The target is a DUF3116 family protein from Brevibacillus.

Target sequence: MSLDYFDQIIKRLSREDLTVLEILRDRQATLAKSSMSMDKLQHESEMSRALLRKTVYRLNANYFIESEANNRNQSYFLTSYGDQALTKIKEIEGGI

Starting antibody Fv, numbered sequentially along each chain: VH: EVQLVESGGGLVQPGGSLRLSCAASGFTFDDYDIHWVRQAPGKGLEWVGWIDPEDGRTDYADSVKGRFTISADTSKNTAYLQMNSLRAEDTAVYYCARGLFKDSYWGQGTLVTVSS VL: DIQMTQSPSSLSASVGDRVTITCRASQDISKALAWYQQKPGKAPKLLIYSASSLASGVPSRFSGSGSGTDFTLTISSLQPEDFATYYCQQSWDSPYTFGQGTKVEIK

Modelled complex:
Amino acid sequence: MSLDYFDQIIKRLSREDLTVLEILRDRQATLAKSSMSMDKLQHESEMSRALLRKTVYRLNANYFIESEANNRNQSYFLTSYGDQALTKIKEIEGGI
Amino acid sequence: EVQLVESGGGLVQPGGSLRLSCAASGFTFDDYDIHWVRQAPGKGLEWVGWIDPEDGRTDYADSVKGRFTISADTSKNTAYLQMNSLRAEDTAVYYCARGLFKDSYWGQGTLVTVSS
Amino acid sequence: DIQMTQSPSSLSASVGDRVTITCRASQDISKALAWYQQKPGKAPKLLIYSASSLASGVPSRFSGSGSGTDFTLTISSLQPEDFATYYCQQSWDSPYTFGQGTKVEIK
Repeated sequence: MSLDYFDQIIKRLSREDLTVLEILRDRQATLAKSSMSMDKLQHESEMSRALLRKTVYRLNANYFIESEANNRNQSYFLTSYGDQALTKIKEIEGGI
Repeated sequence: EVQLVESGGGLVQPGGSLRLSCAASGFTFDDYDIHWVRQAPGKGLEWVGWIDPEDGRTDYADSVKGRFTISADTSKNTAYLQMNSLRAEDTAVYYCARGLFKDSYWGQGTLVTVSS
Repeated sequence: DIQMTQSPSSLSASVGDRVTITCRASQDISKALAWYQQKPGKAPKLLIYSASSLASGVPSRFSGSGSGTDFTLTISSLQPEDFATYYCQQSWDSPYTFGQGTKVEIK
């Protein structure tokens, strides 16, 4: 069930995970040059820095977001997999 | 359920001090920023400041910077607004909130009246 | 600081009318805008976040649009319970400023 792996990971995404993915998509942060800083992500998500750090680490490890290479200021952008995950989980949940 | 309850409002003279409390429940307090917003009688909303309860970082509106201090006691799930050098224009209902921009939860507000 | 200017300051409308309220930011804030409803004696209630996303439990007659500096809240068919004051708030940068408000009166 290798295709099932992606579906299983998507179902495990928290509300916080989805919030970060939505912010990145809404800001069209889909390339390294348009990435969002941790400060801006904290601003928009209203999470503590510690919770946000855990959230972006988890999303990055699953390749739903990616950090800007060689950037000492941490910033992130949405991957095509993160976009697909957000779209698919919204469809599954019915979007209310 | 997420709840926020403000307390500590009352009548105070100009130049006086007052500390407001925002008691939180129904969520992990350390995980979310807490905002203070005020509304003078018959006027609009004014953002006052915020705190990250985990690391203690804050920011303030220019109108209160240097006079007001936001703090948090994570062991009590409570944020505080310490108001010093109070002026008549600080008269307002003071709200605390978790979330202004998506999942928004507000307290009922507490009235501060600054008058001689 | 980012200034938020709402228009109009007040309006009167009949039940069933389409109502439009505008909000202008003094700089580009992308989609970082929220709309609030406040009834007398109550805390504000979030209606719209990220300029156009409907908050949970908010009726579908409310909608938001805009990006950059110009934003609009629309009530497609005004109901008696929509008598309130409406505020925009930017979420782009601290301090997170509000517009001055728009009072909607139902005739």

All structures and binding effects described here are computed rather than measured.

The first mutant combines light K31R with light Y96F and is predicted to bind more tightly than the starting antibody. In CDR-L3, F96 still packs against target H43 but lacks the hydroxyl that hydrogen-bonded to it. In CDR-L1, the lysine only grazes target D26, while the arginine grazes both D26 and R27. The gain cannot be assigned to either substitution alone. Both enter the parent sequence, the best design so far, on which the next mutant is built.

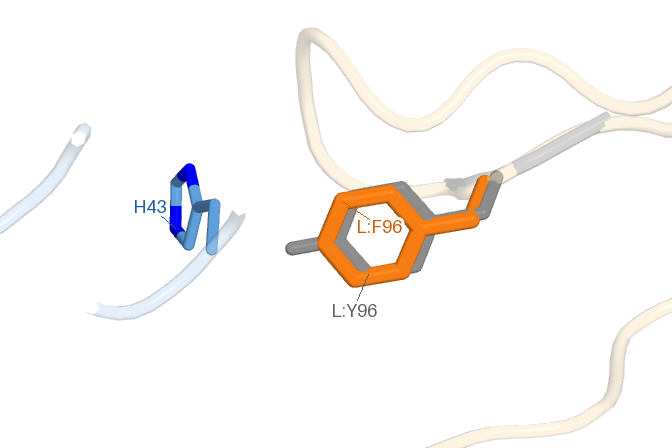
Light Y96F beside target H43, with the old side chain gray, the new one orange and target residues blue. In every panel, a dashed line is a polar contact in that particular model; some don't hold up in repeat predictions, and the text doesn't count them.

Calculations indicate that heavy K102D with light W92Y strongly disfavors complex formation. In the parent sequence, heavy K102 of CDR-H3 hydrogen-bonds to target T19 and forms a salt bridge with target E22, while light W92 rests against target K40. The mutant cannot be placed reliably, so its contacts are unknown. An aspartate facing E22 would plausibly be repelled, although the smaller ring at light 92 may also contribute. Neither substitution is kept.

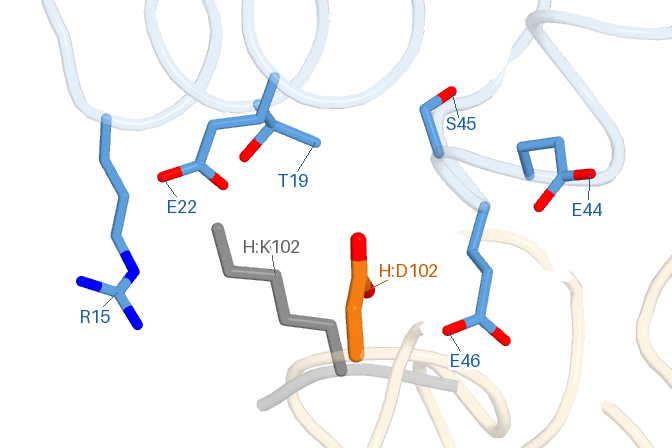
Heavy K102D, overlaid on the parent's pose, near target R15, T19 and E22.

Heavy D33R with light A32V makes the antibody stick more tightly in the model. At heavy 33, in CDR-H1, arginine retains the hydrogen bond to target Q42 and the backbone pairing with target E46, and adds a bond to target H43. Replacing a negative charge with a positive one beside E46 probably suits this surface. Light V32 packs against target R27 and E44, which alanine hardly reaches. Some neighboring contacts are lost, including the bond from heavy R57 to target Q42. Both substitutions join the parent sequence, their separate contributions unresolved.

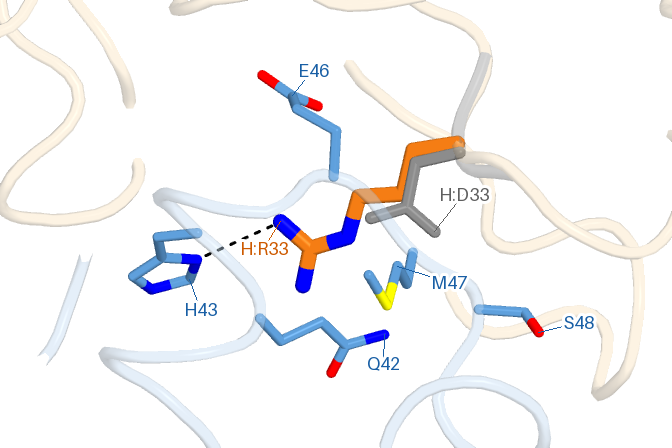
Heavy D33R with target Q42, H43 and E46.

According to the model, heavy D52T with heavy E54Y probably lowers affinity sharply. In the parent's CDR-H2, D52 hydrogen-bonds to target Q42 and the backbone of target R49, and heavy E54 lies against target A50. No dependable pose emerges for the mutant. A branched threonine may fail to reproduce the aspartate's bonds, or the tyrosine may be too bulky, and the pair is discarded.

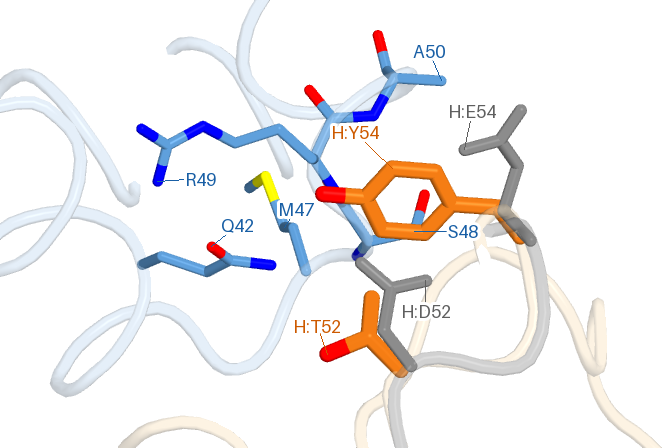
Heavy D52T and E54Y, overlaid on the parent's pose, near target Q42, S48, R49 and A50.

Given heavy Y32I and light S91T, the mutant is expected to fall short of the parent sequence. Heavy Y32 hydrogen-bonds to target E16 and packs against target M47, whereas isoleucine merely brushes target E46 and S48. The backbone bond from heavy L100 to target E46 also disappears. Light 91 makes only marginal contact with target H43 in either form, so the lost ring is the more visible explanation, though an unproven one. The parent sequence stands.

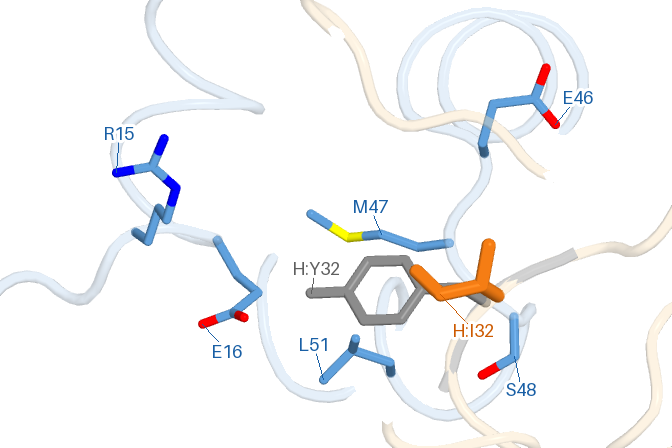
Heavy Y32I with target E16, E46, M47 and S48.

Heavy Y32F, applied alone, yields a predicted binder about equivalent to the parent sequence and is not adopted. Removing the hydroxyl removes the bond to target E16, and the ring now only skims target E46, M47 and S48. That bond therefore seems dispensable, and the aromatic ring may matter more than its polar tip.

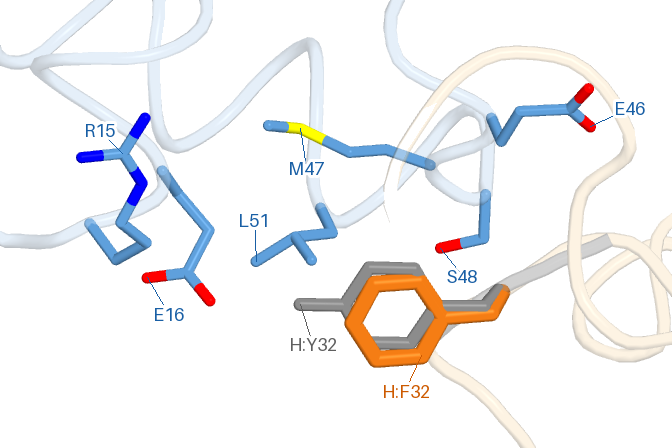
Heavy Y32F with target E16, M47 and L51.

The calculations indicate that light F96P disfavors complex formation. Phenylalanine lies against target H43, but proline holds no steady contact, and nearby light W92 loses its packing against target K40. Proline removes the aromatic surface and restricts the backbone, either of which could unsettle CDR-L3. The parent keeps F96.

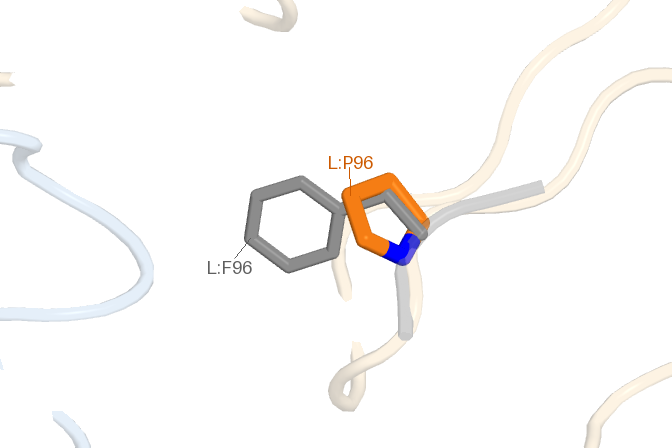
Light F96P, with the parent overlaid on the mutant's pose and no target residue close enough to draw.

Put simply, heavy D31W with light R31A is predicted to make the antibody stick far less tightly. Tryptophan preserves the aspartate's backbone pairing with target S48 and its packing against target L51, although neighboring heavy Y32 loses its packing against target M47. Light R31 forms a salt bridge with target D26 in the current parent, and alanine cannot replace it. Losing this charge pair is a plausible cause, but the bulky tryptophan may share the blame. Both substitutions are dropped.

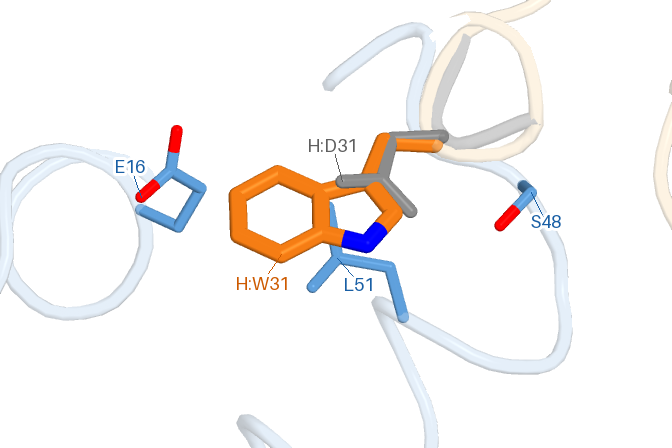
Heavy D31W with target E16, S48 and L51.

Heavy Y32F with heavy R98E probably lowers affinity greatly, per the model, and is not retained. Here F32 packs against target M47 and L51. Because Y32F alone is about neutral, suspicion falls on R98E in CDR-H3. The contacts do not explain the loss: arginine sits near the like charge of target R15, and glutamate makes no lasting target contact. Perhaps a positive residue here supports the loop's shape.

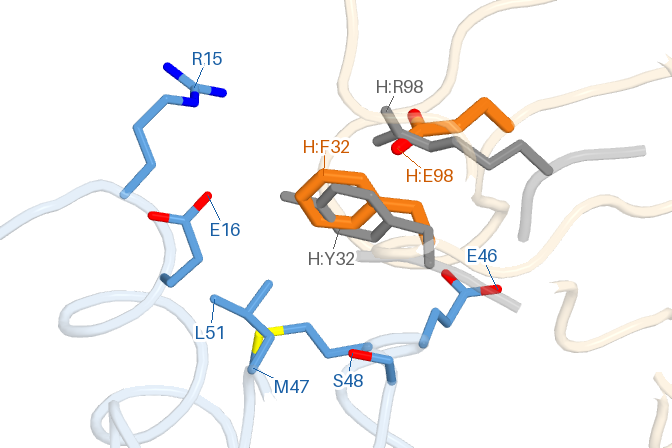
Heavy Y32F and R98E with target R15, E16, M47 and L51.

With heavy R98K and light F96W, the mutant is expected to bind less well than the parent sequence. Lysine conserves the charge but has no stable target partner. Tryptophan packs against target H43, as phenylalanine does, while heavy R33 loses its hold on target Q42. The larger ring may disturb this part of the interface, though the pair does not isolate its effect. Neither is carried forward.

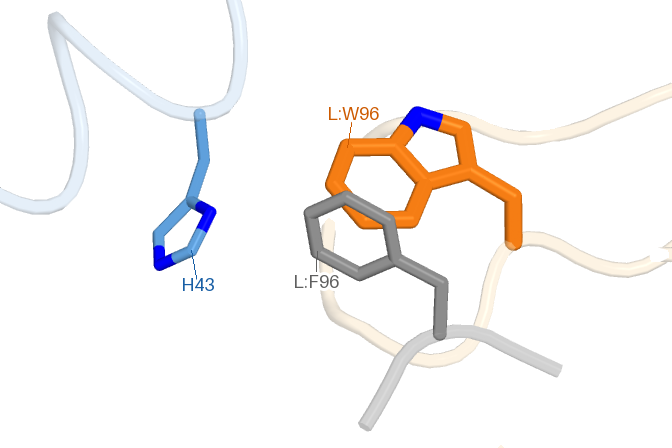
Light F96W beside target H43.

Light F96W by itself yields a much looser binder in the calculations and is set aside. The indole touches both H43 and E46 of the target, while the bonds from heavy R33 to target Q42 and from heavy D30 to target S48 are lost. Extra packing apparently does not make up for a ring too large for the site. The milder loss in the preceding mutant suggests that heavy R98K softens the penalty.

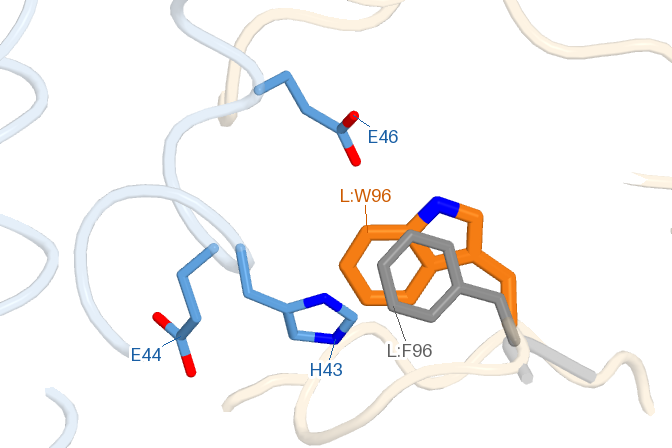
Light F96W near target H43, E44 and E46, with the parent overlaid on the mutant's pose.

Light F96G is calculated to disfavor complex formation strongly. Glycine has no side chain to set against target H43, and heavy R33 loses its hydrogen bonds to target Q42 and H43. An unfilled space and a more flexible loop are likely reasons. The parent sequence is unchanged.

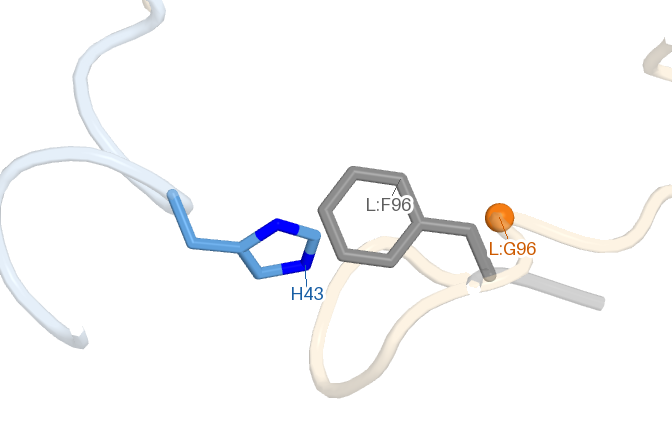
Light F96G beside target H43.

Light F96Y, a return to the starting residue, makes the modelled antibody stick more tightly. Tyrosine keeps the packing against target H43 and adds a hydrogen bond to target E46. A single aromatic ring seems to fit best, with the hydroxyl supplying a useful donor. Heavy R33 loses its bond to target Q42 here too, so that loss alone is unlikely to explain the earlier setbacks. The result also hints that light K31R drove the first gain, although the background has since changed. Y96 enters the parent sequence.

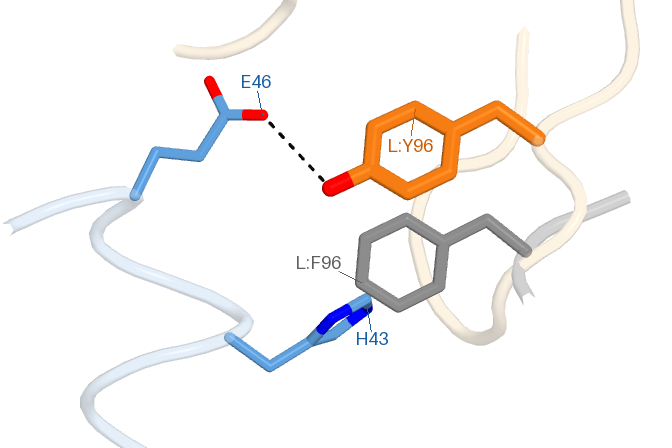
Light F96Y with target H43 and E46.

Per the model, heavy R33H probably lowers affinity by a wide margin. Histidine retains arginine's packing and backbone pairing with target E46, and adds bonds to target Q42 and the M47 backbone. Elsewhere, heavy E54 loses its bonds to the backbone of target R49 and A50, and light Y49 loses its bond to target E22. These losses, or the exchange of a positive charge for a mostly neutral ring, may outweigh the local gains. Arginine stays.

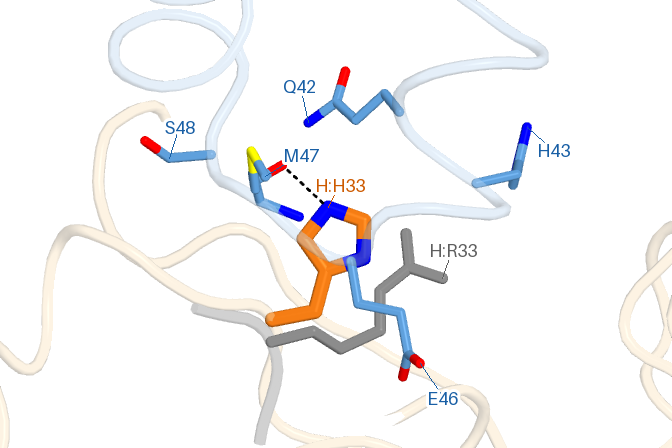
Heavy R33H with target Q42, E46 and M47.

Given light D93S, the mutant is expected roughly to equal the parent sequence. Aspartate and serine alike make only glancing contact with target H43, which suggests that this CDR-L3 position has little need of its charge. The substitution is not taken up.

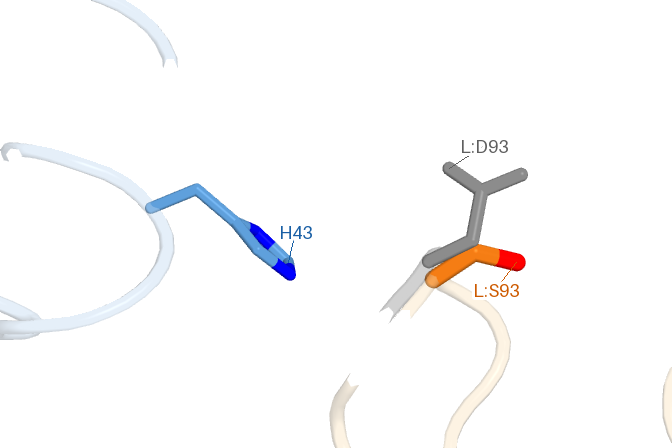
Light D93S beside target H43.

Heavy R33N with heavy L100T yields a looser predicted binder. Asparagine hydrogen-bonds to target Q42 and E46 but carries no charge, and T100 loses the backbone bond that leucine makes to target E46. Heavy E54 again lets go of target R49 and A50. Either substitution could be responsible, and neither is kept.

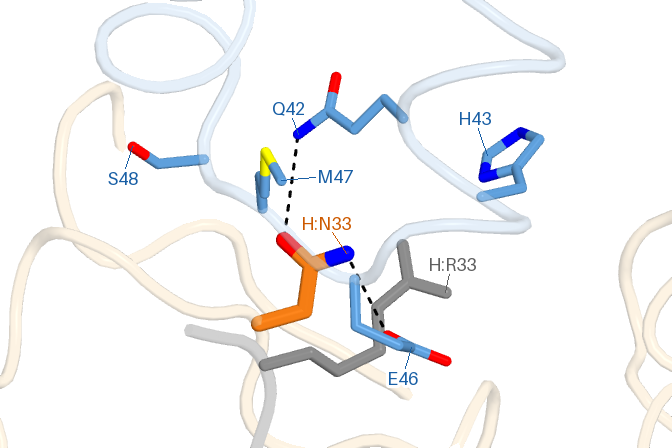
Heavy R33N with target Q42, H43 and E46.

The best design overall carries heavy D33R, light K31R and light A32V, with tyrosine restored at light 96. It is predicted to bind far better than the starting antibody, through a confidently modelled interface.

Final sequence: VH: EVQLVESGGGLVQPGGSLRLSCAASGFTFDDYRIHWVRQAPGKGLEWVGWIDPEDGRTDYADSVKGRFTISADTSKNTAYLQMNSLRAEDTAVYYCARGLFKDSYWGQGTLVTVSS VL: DIQMTQSPSSLSASVGDRVTITCRASQDISRVLAWYQQKPGKAPKLLIYSASSLASGVPSRFSGSGSGTDFTLTISSLQPEDFATYYCQQSWDSPYTFGQGTKVEIK

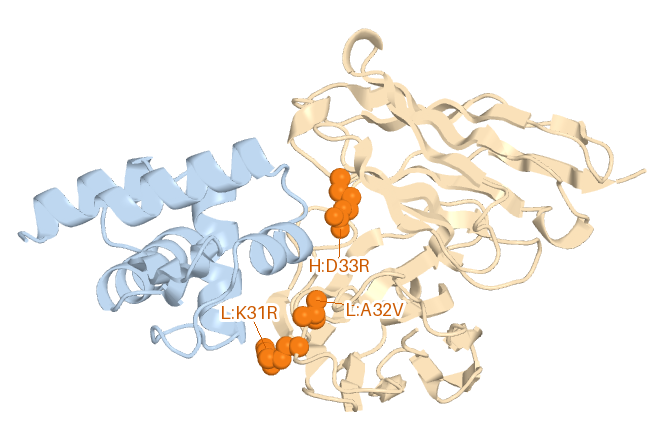
The final complex, with the target pale blue, the antibody pale orange and side chains that differ from the start as orange spheres.

The predictions favor a binder that surrounds target E46 and H43. Heavy R33, H35 and L100 and light Y96 all hydrogen-bond to E46, while light S91, W92 and Y96 engage H43. Arginine is preferred at heavy 33 and tyrosine at light 96, with phenylalanine next best there. In CDR-L1, the favored residues are arginine at light 31, opposite target D26, and valine at light 32, though neither is tested alone.

Around this center, the favored design keeps complementary charges, with heavy K102 facing target E22 and heavy D103 facing target R15. It also keeps aromatic rings at heavy 32 and 101 and light 92, the acidic pair at heavy 52 and 54, and the backbone pairing of heavy D31 with target S48. The calculations argue against tryptophan, proline or glycine at light 96, against histidine at heavy 33 and, less directly, against acidic residues at heavy 98 and 102. They do not reliably reward a side chain for making more contacts of its own, so each substitution is best judged across the whole interface.